# Fitting an antibody to an acidic patch of a DUF2922 protein

The antibody Fv studied here covers a largely acidic surface on a DUF2922 domain-containing protein from Carnobacteriaceae. The patch includes a glutamate-rich turn between two strands, a neighboring loop and strand, and part of a helix.

Target sequence: MNESYNLELLFENEEGKARKITIRRPLDGLTEEVVSPVMQAIVDSDLFDDEGLDRYAVASSARYVRTTVDEVFTTAEEK

Starting antibody: VH: QVQLVQSGAEVKKPGASVKVSCKASGYNFLSSPLHWVRQAPGQGLEWIGKIIPSKGSTHFNQKFEDRATLTVDRSTSTVYMELSSLRSEDTAVYYCAKATLNKFIYWGQGTTVTVSS VL: DIQMTQSPSSLSASVGDRVTITCRTSGNDDSDLAWYQQKPGKAPKLLIYNTDNLADAVPSRFSGSGSGTDYTLTISSLQPEDFATYYCQHYEYFKMTFGGGTKVEIK

Computed backbone of the complex, before any changes:
């Protein structure tokens, strides 16, 4: 069973377009108290450019994303 | 619960300025841009501009760029829209709106601004 | 500059009718097209975002479609509470534009 488990940090750039930072294999159970200040520090850094715009201008939300793939069938053979 | 509460109605003479407030509550004020949209009597919606409260950065409809100012008071979670050199054509209801990805889900109640001699 | 042509400017229909409102844009980024409902004396209410996604608590009789320059809002079975003015909204590179509105009157 293939599974991925990520923490996604969701932002808007200066234009209001969605931007995302994905943390693979995150620590479990991170809360707003821990994550929000980190996201705000990224916003305040002004280190990231998006064609002349701040890439991370607004810290919107963070979420854990777990994806499980239950393969019904495959025609590919791979070892 | 997200709320945007605007200041009360204003009556102004041509050439004056008006300053409308929008106090946000029920969410992290720094987590969303705040926009201003107006509607003249019997007319459609017209976008004025936005402010990103965490940075204070602003972007305006070109039509208003010379006359509109958006400011923020982070301690009171309030955005101010000031429109100068008022004309009778500026008579409208002025709304603030909280945006997520440029979609306006939460709106203030509106502030009527009347410009007459 | 983004141009928005919304049609019709007004219409009258009976309860239960299928109503279609159209919006034509000169822009090319359909991910930012939205539809709003506004009743007299009230702020607008978001109905549809990203062309075809229903906003929370919006009845399923509302639907959106379109691509490129042509977009539609459809009310599959008009209800008395749907008497309102409807606006499309397009956003591209700090240019936010509303359509001229469509007033829907119930017979």
């Amino acid at each position: 069973m293939n599974e991925s488990y990520n923490l996604e940090l969701l932002f808007e750039n200066e234009e209001g377009k969605a931007r995302k930072i994905t943390i693979r294999r995150p620590l479990d159970g991170l809360t707003e108290e821990v994550v929000s200040p980190v996201m705000q520090a990224i916003v305040d850094s002004d280190l990231f450019d998006d064609e002349g715009l701040d890439r991370y201008a607004v810290a919107s939300s963070a979420r854990y994303v777990r994806t499980t793939v239950d393969e019904v069938f495959t025609t590919a053979e791979e070892k | 619960q997200v709320q945007l509460v605007q200041s009360g109605a204003e009556v102004k003479k041509p050439g004056a300025s008006v300053k409308v407030s929008c106090k946000a509550s029920g969410y992290n004020f720094l987590s969303s841009p705040l926009h201003w949209v107006r509607q003249a009597p019997g007319q459609g919606l017209e976008w004025i501009g936005k402010i990103i409260p965490s940075k204070g950065s602003t972007h305006f409809n070109q039509k208003f760029e010379d006359r509109a100012t958006l400011t923020v008071d982070r301690s009171t979670s309030t955005v101010y829209m000031e429109l100068s050199s008022l004309r009778s054509e500026d008579t409208a209801v002025y709304y603030c709106a909280k945006a997520t990805l440029n979609k306006f889900i939460y709106w203030g109640q509106g502030t009527t601004v009347t410009v007459s001699s | 500059d983004i141009q928005m042509t919304q049609s019709p400017s007004s219409l009258s229909a009976s309860v239960g009718d299928r109503v279609t409102i159209t919006c034509r844009t000169s822009g090319n980024d359909d991910s930012d097209l939205a539809w709003y409902q506004q009743k007299p004396g009230k702020a607008p209410k978001l109905l549809i975002y990203n062309t075809d996604n229903l906003a929370d608590a919006v009845p399923s009789r509302f639907s959106g479609s379109g691509s490129g320059t042509d977009y539609t809002l459809t009310i599959s079975s008009l209800q008395p509470e749907d008497f309102a003015t409807y606006y499309c909204q397009h956003y591209e590179y700090f240019k936010m534009t509303f359509g001229g509105g469509t007033k829907v009157e119930i017979k």

Residues are numbered sequentially along each chain, without an antibody numbering scheme, and antibody residues are labelled heavy or light. All structures and outcomes here are computed rather than measured, from predicted complexes assessed where the two proteins meet. Each candidate is built on the running best and compared with it, and its mutations carry forward only if it comes out ahead.

## The CDR3 loops and the glutamate-rich turn

The first candidate carries light Y93K in CDR-L3. The original tyrosine lies against target E15 and hydrogen-bonds to it through its own backbone. In silico, the candidate performs about as well as the starting design, which remains the running best. The lysine only grazes E15, so placing a positive charge near a glutamate does not guarantee a salt bridge.

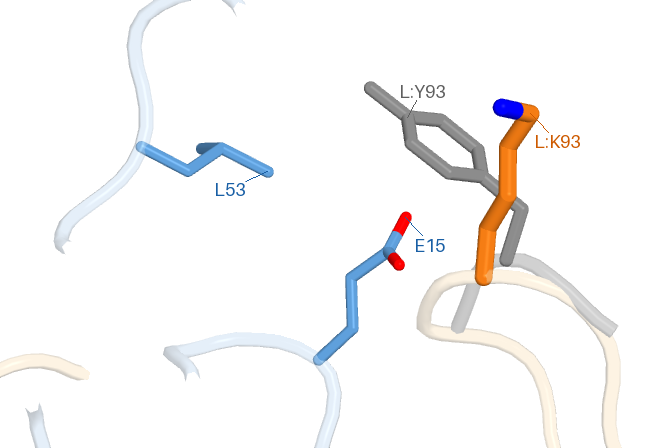
Light Y93K near target E15 and L53, with the old side chain in gray, the new one in orange and target residues in blue. The close-ups each come from a single predicted structure, whose polar contacts are dashed; the description keeps to bonds found in a majority of the models.

Heavy A99P and heavy L101Y come together in CDR-H3. The alanine scarcely reaches target E12, while the leucine rests on target E12 and A18 and makes a backbone hydrogen bond to E12. The pair is predicted to diminish binding sharply. No reliable bound arrangement emerges. Proline may distort the loop or tyrosine may crowd it, but this candidate cannot separate the two.

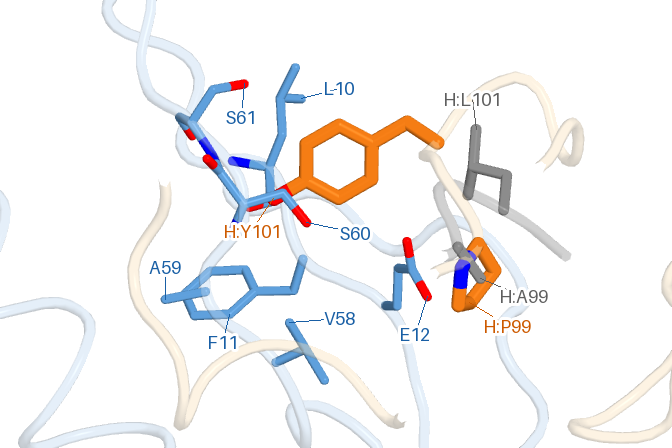
Heavy A99P and L101Y, laid onto the earlier design's pose, near target E12, V58 and S60.

In CDR-L3, light Y91H and light F94N replace two aromatic residues. The tyrosine contacts target E15 and hydrogen-bonds to its backbone, and the phenylalanine covers target E14, E15 and L53. This candidate underperforms in silico. Histidine keeps the hydrogen bond but loses the packing, and asparagine reaches only E15. Thinner packing around the turn is a plausible cause.

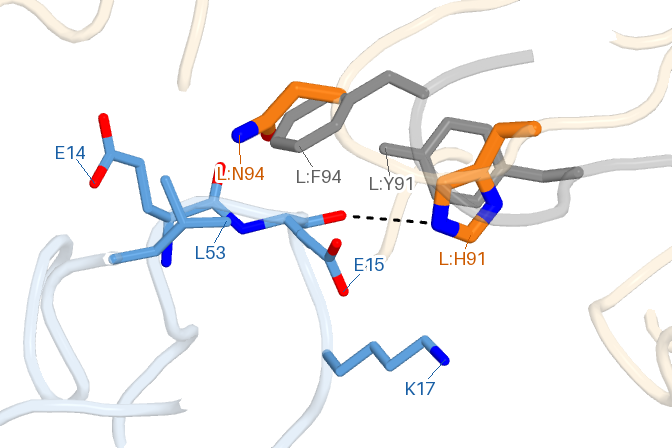
Light Y91H and F94N beside target E14, E15, K17 and L53.

Heavy N102K changes a CDR-H3 asparagine that hydrogen-bonds to the backbone of target E15. Predicted binding is greatly diminished, and the antibody cannot be placed with confidence. A short amide suits a close approach to the backbone, and lysine is probably too long for that role despite the acidic surroundings.

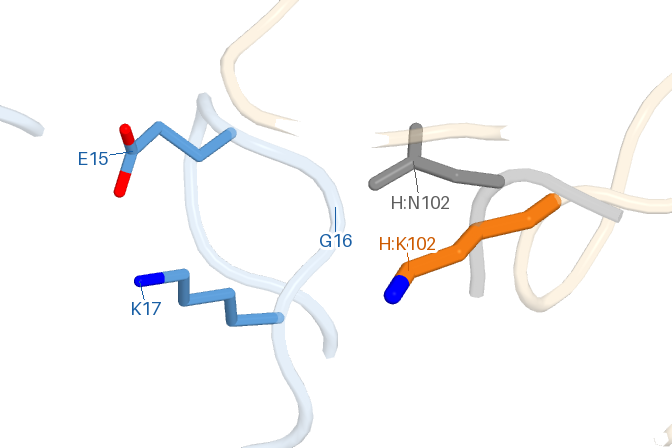
Heavy N102K next to target E15, G16 and K17.

Heavy L101E puts an acid in place of the leucine that sits against target E12 and A18. The mutation is predicted to diminish binding. Both the packing and the backbone hydrogen bond to E12 survive, so lost contacts do not explain the result. More likely, it is costly to hold one carboxylate against another.

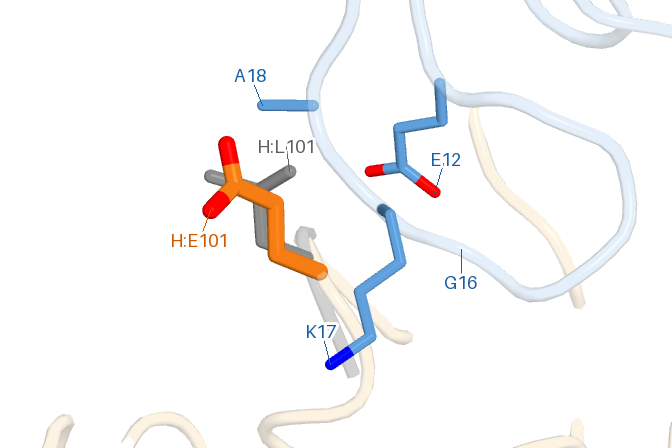
Heavy L101E among target E12, G16, K17 and A18.

## CDR-L1, CDR-H2 and the neighboring loops

Heavy A99T is paired with light D29R. The alanine just brushes target E12, and the CDR-L1 aspartate forms a salt bridge with target K17. Predicted binding is essentially unchanged. Threonine stays at the fringe of E12, arginine finds no stable partner, and light D32 also loses its bridge to K17. These salt bridges may contribute little, as is common for ion pairs exposed to water.

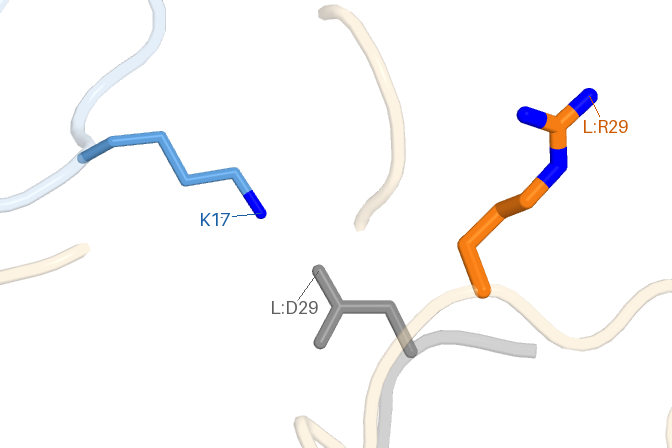
Light D29R with target K17.

Heavy K55H alters a CDR-H2 lysine that forms salt bridges with target D46 and D54, leans on target V43 and D54, and hydrogen-bonds to the V43 backbone. The candidate underperforms badly in silico and yields no trustworthy pose. Histidine is shorter and mostly neutral, so it probably cannot replace the lysine's reach or charge.

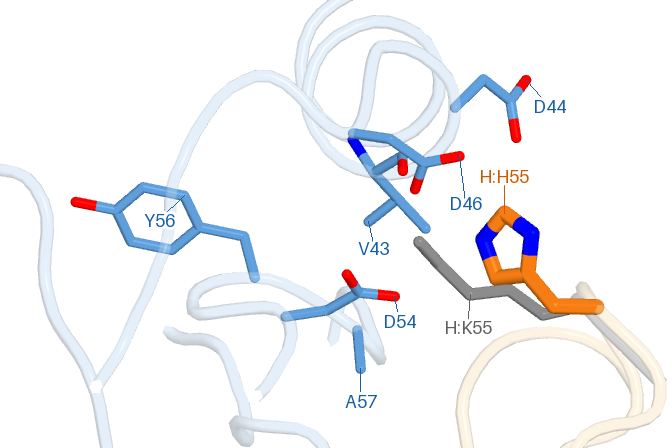
Heavy K55H, laid onto the earlier design's pose, near target V43, D44, D46 and D54.

Another candidate combines heavy I52M with light S31D. The CDR-H2 isoleucine presses against target E14, while the CDR-L1 serine hardly meets target K17. Together they are predicted to diminish binding severely, and the bound arrangement becomes uncertain. Losing the branched isoleucine could loosen the fit at E14, or the extra acid could be unwelcome on this target. Neither effect is isolated.

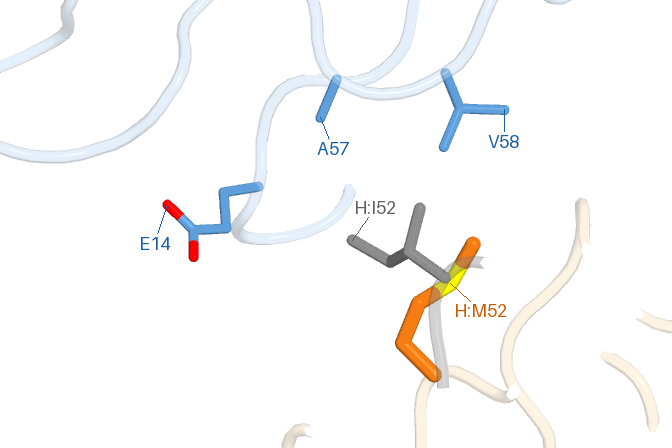
Heavy I52M near target E14, A57 and V58.

Light S31F and light F94R change that same serine near target K17 and the phenylalanine spanning target E14, E15 and L53. In silico, the combination underperforms the running best. Without a dependable pose, contacts cannot show whether the added ring or the added charge is responsible.

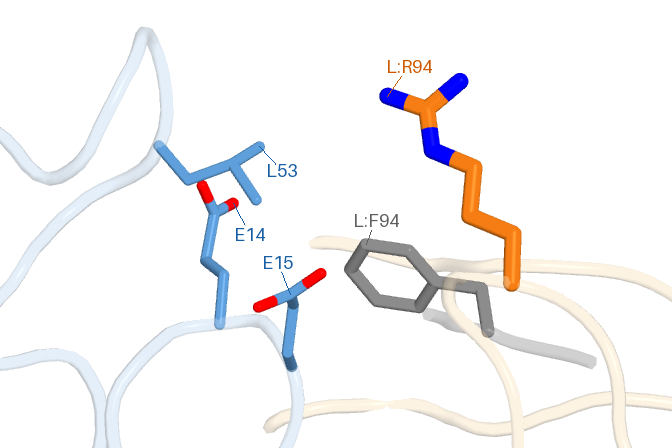
Light F94R beside target E14, E15 and L53.

Heavy L101Y returns, now with light D29N. The leucine contacts target E12 and A18, and the aspartate pairs with target K17. This candidate is level in silico with the running best, which is still the starting design. Tyrosine preserves the leucine's contacts and adds a hydrogen bond to target S60. Meanwhile, asparagine makes no lasting contact, and heavy S54 loses its hydrogen bond to the target A57 backbone, so gains and losses may cancel. Because the tyrosine fits here, heavy A99P becomes the likelier cause of the earlier pair's steep drop.

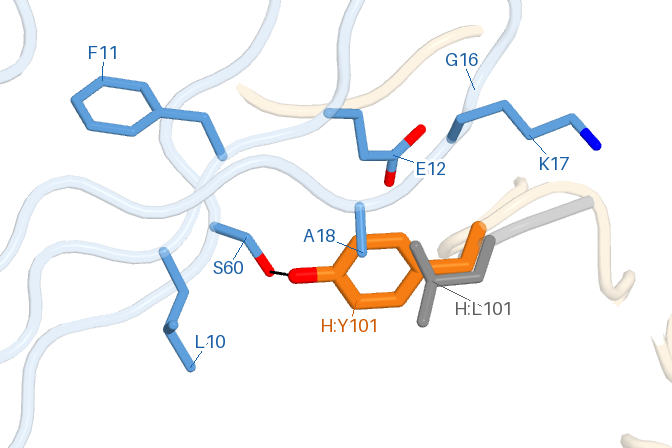
Heavy L101Y among target L10, E12, A18 and S60.

## CDR-H1 and the contacts around target E14 and E15

Heavy P33M replaces a CDR-H1 proline that rests against target V58. The mutation is predicted to boost binding, and this candidate becomes the running best. Methionine keeps the V58 contact and extends to target E14 and G16. Its flexible, nonpolar side chain appears to fill space beside the turn that proline leaves open.

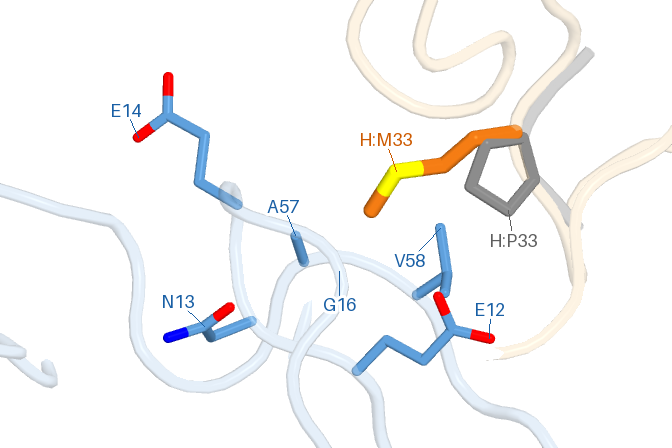
Heavy P33M near target E14, G16 and V58.

With heavy M33 in place, heavy N102S and light Y91L are introduced together. In the running best, the asparagine hydrogen-bonds to the target E15 backbone and lies against target G16, while the tyrosine leans on E15. The candidate underperforms by a wide margin in silico. Serine only skims target E12, E15 and G16, and leucine scarcely meets E15. Shrinking both side chains seems to leave the turn poorly held.

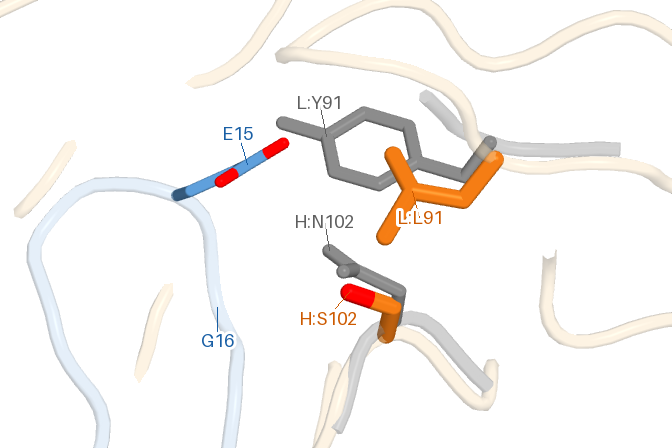
Heavy N102S and light Y91L beside target E15 and G16.

Next comes heavy N102S alone, replacing the asparagine at target E15 and G16 while light Y91 stays. It is predicted to diminish binding, though less than the pair. Serine keeps the bond to the E15 backbone but gives up the G16 packing. Elsewhere, heavy K50 gains a hydrogen bond to the E15 backbone and heavy S54 loses its bond to the target A57 backbone. With both serine and lysine falling short, asparagine's size appears to matter. Light Y91L probably adds to the damage in the pair.

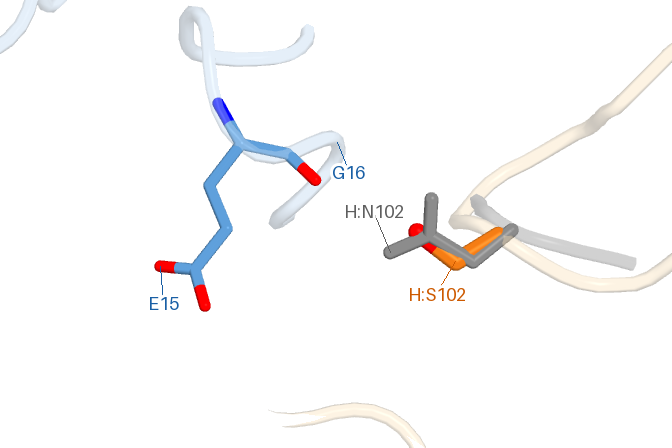
Heavy N102S with target E15 and G16.

Light F94N, by itself, removes the ring that covers target E14, E15 and L53. Predicted binding hardly moves, and the mutation is not kept. Asparagine contacts only E15, and light Y93 loses its backbone hydrogen bond to that residue. The contacts do not explain why these losses are tolerated. The result casts suspicion on light Y91H, or on the combination, in the earlier CDR-L3 pair, although that candidate lacked heavy M33.

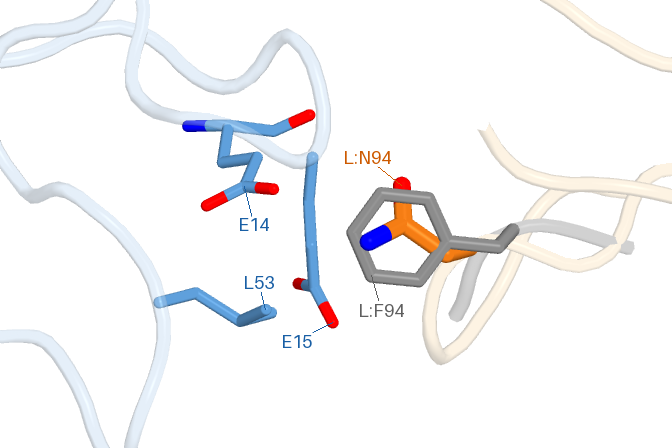
Light F94N near target E14, E15 and L53.

## Positions facing target E12, E14 and K17

Heavy T100H now accompanies light F94N. The CDR-H3 threonine makes only glancing contact with target E12, and the phenylalanine again starts against target E14, E15 and L53. The candidate roughly matches the running best in silico, so neither mutation is adopted. Histidine remains at the edge of E12 and asparagine touches only E15, which suggests that the histidine adds little in this setting.

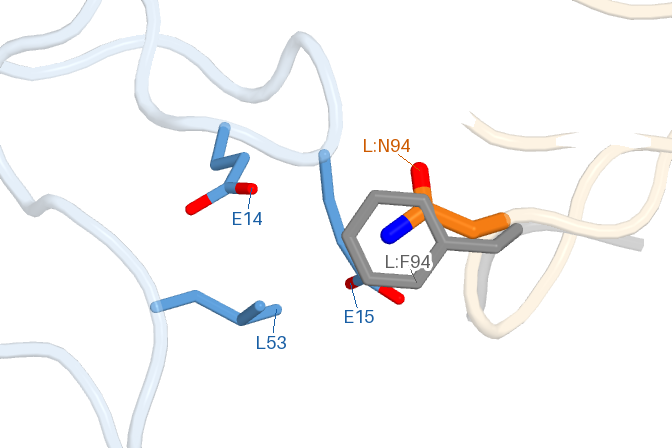
Light F94N alongside target E14, E15 and L53.

Heavy S57K is then combined with heavy T100H. The CDR-H2 serine only grazes target E14, much as the threonine does target E12. This pair outperforms the running best in silico, and both mutations carry forward alongside heavy P33M. Lysine forms salt bridges with target E14 and D54, and histidine now hydrogen-bonds to E12. Nearby, heavy I52 gains packing against target A57, heavy K55 shifts its packing from target V43 to D44, and heavy S54 loses its bond to the A57 backbone. A positive charge between two acids is an appealing explanation, but S57K is not tested alone and the histidine may share the credit.

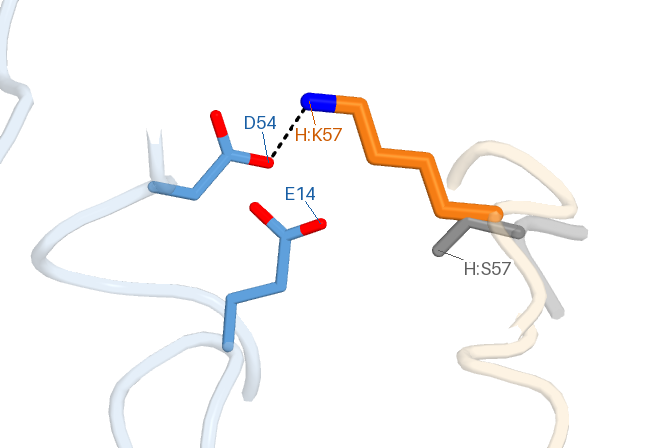
Heavy S57K with target E14 and D54.

Light D29N neutralizes a CDR-L1 aspartate that has no persistent target contact in the new running best. Predicted binding stays about the same, and the aspartate is retained. Asparagine also stays clear of the target, consistent with a peripheral position.

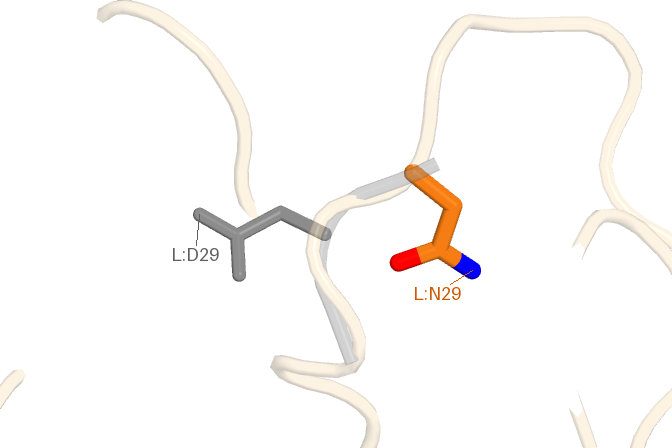
Light D29N, with the old binder laid onto the new pose and no target residue close enough to be drawn.

Heavy M33Y puts an aromatic ring where methionine nestles against target E14, G16 and V58. The mutation is predicted to diminish binding greatly. Tyrosine contacts target E12, E14 and V58 and hydrogen-bonds to the backbone of target N13 and E14, while heavy K55 trades target D44 for V43 and heavy K57 gains packing on E14. However, position 33 no longer covers G16, and heavy I52 loses its packing on target E14 and A57. The rigid ring probably disturbs its neighbors' fit by more than its hydrogen bonds repay.

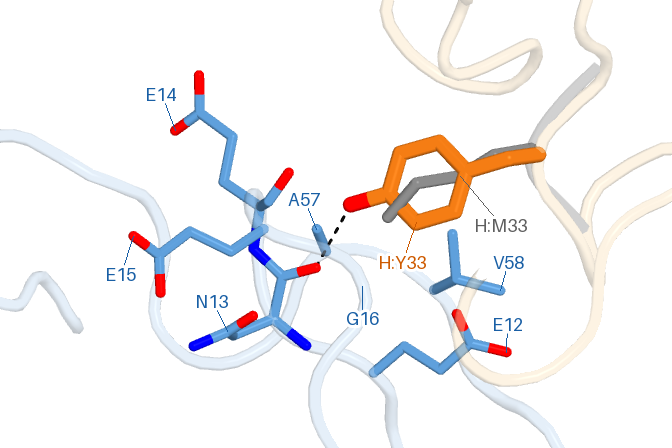
Heavy M33Y among target E12, N13, E14, G16 and V58.

## The whole interface

The best design carries heavy P33M, S57K and T100H, with the light chain unchanged. It far outperforms the starting antibody in silico, although its predicted interface is only moderately confident.

Final antibody: VH: QVQLVQSGAEVKKPGASVKVSCKASGYNFLSSMLHWVRQAPGQGLEWIGKIIPSKGKTHFNQKFEDRATLTVDRSTSTVYMELSSLRSEDTAVYYCAKAHLNKFIYWGQGTTVTVSS VL: DIQMTQSPSSLSASVGDRVTITCRTSGNDDSDLAWYQQKPGKAPKLLIYNTDNLADAVPSRFSGSGSGTDYTLTISSLQPEDFATYYCQHYEYFKMTFGGGTKVEIK

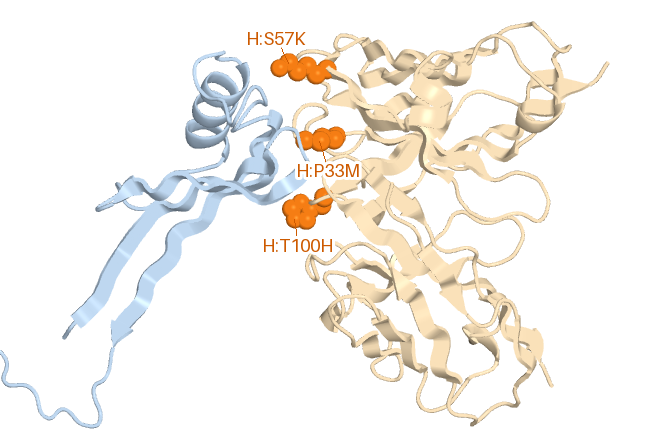
The final complex, with the target in pale blue, the binder in pale orange and side chains that differ from the start as orange spheres.

The predictions favor a binder that fits closely around the target's E12 to G16 segment and meets the nearby acids with long, positive side chains. The heavy chain carries most of this interface. Flexible methionine is preferred at heavy 33, lysine at heavy 55, and asparagine at heavy 102, where it reaches the target backbone. Lysine at heavy 57 and histidine at heavy 100 are favored as a pair. Heavy 101 suits an uncharged packing residue such as leucine, with tyrosine apparently tolerated.

Heavy I52 and light Y91 look worth keeping, though the evidence comes from paired mutations. Heavy K50 and H59 hydrogen-bond to target E14 but remain untested. Light 29, 93 and 94 accept some substitutions without a predicted gain.

The predictions argue against an acid at heavy 101, tyrosine at heavy 33, histidine at heavy 55, serine or lysine at heavy 102, and probably proline at heavy 99. Even on this acidic surface, added positive charge appears useful only where it can reach a carboxylate without upsetting the fit around the turn.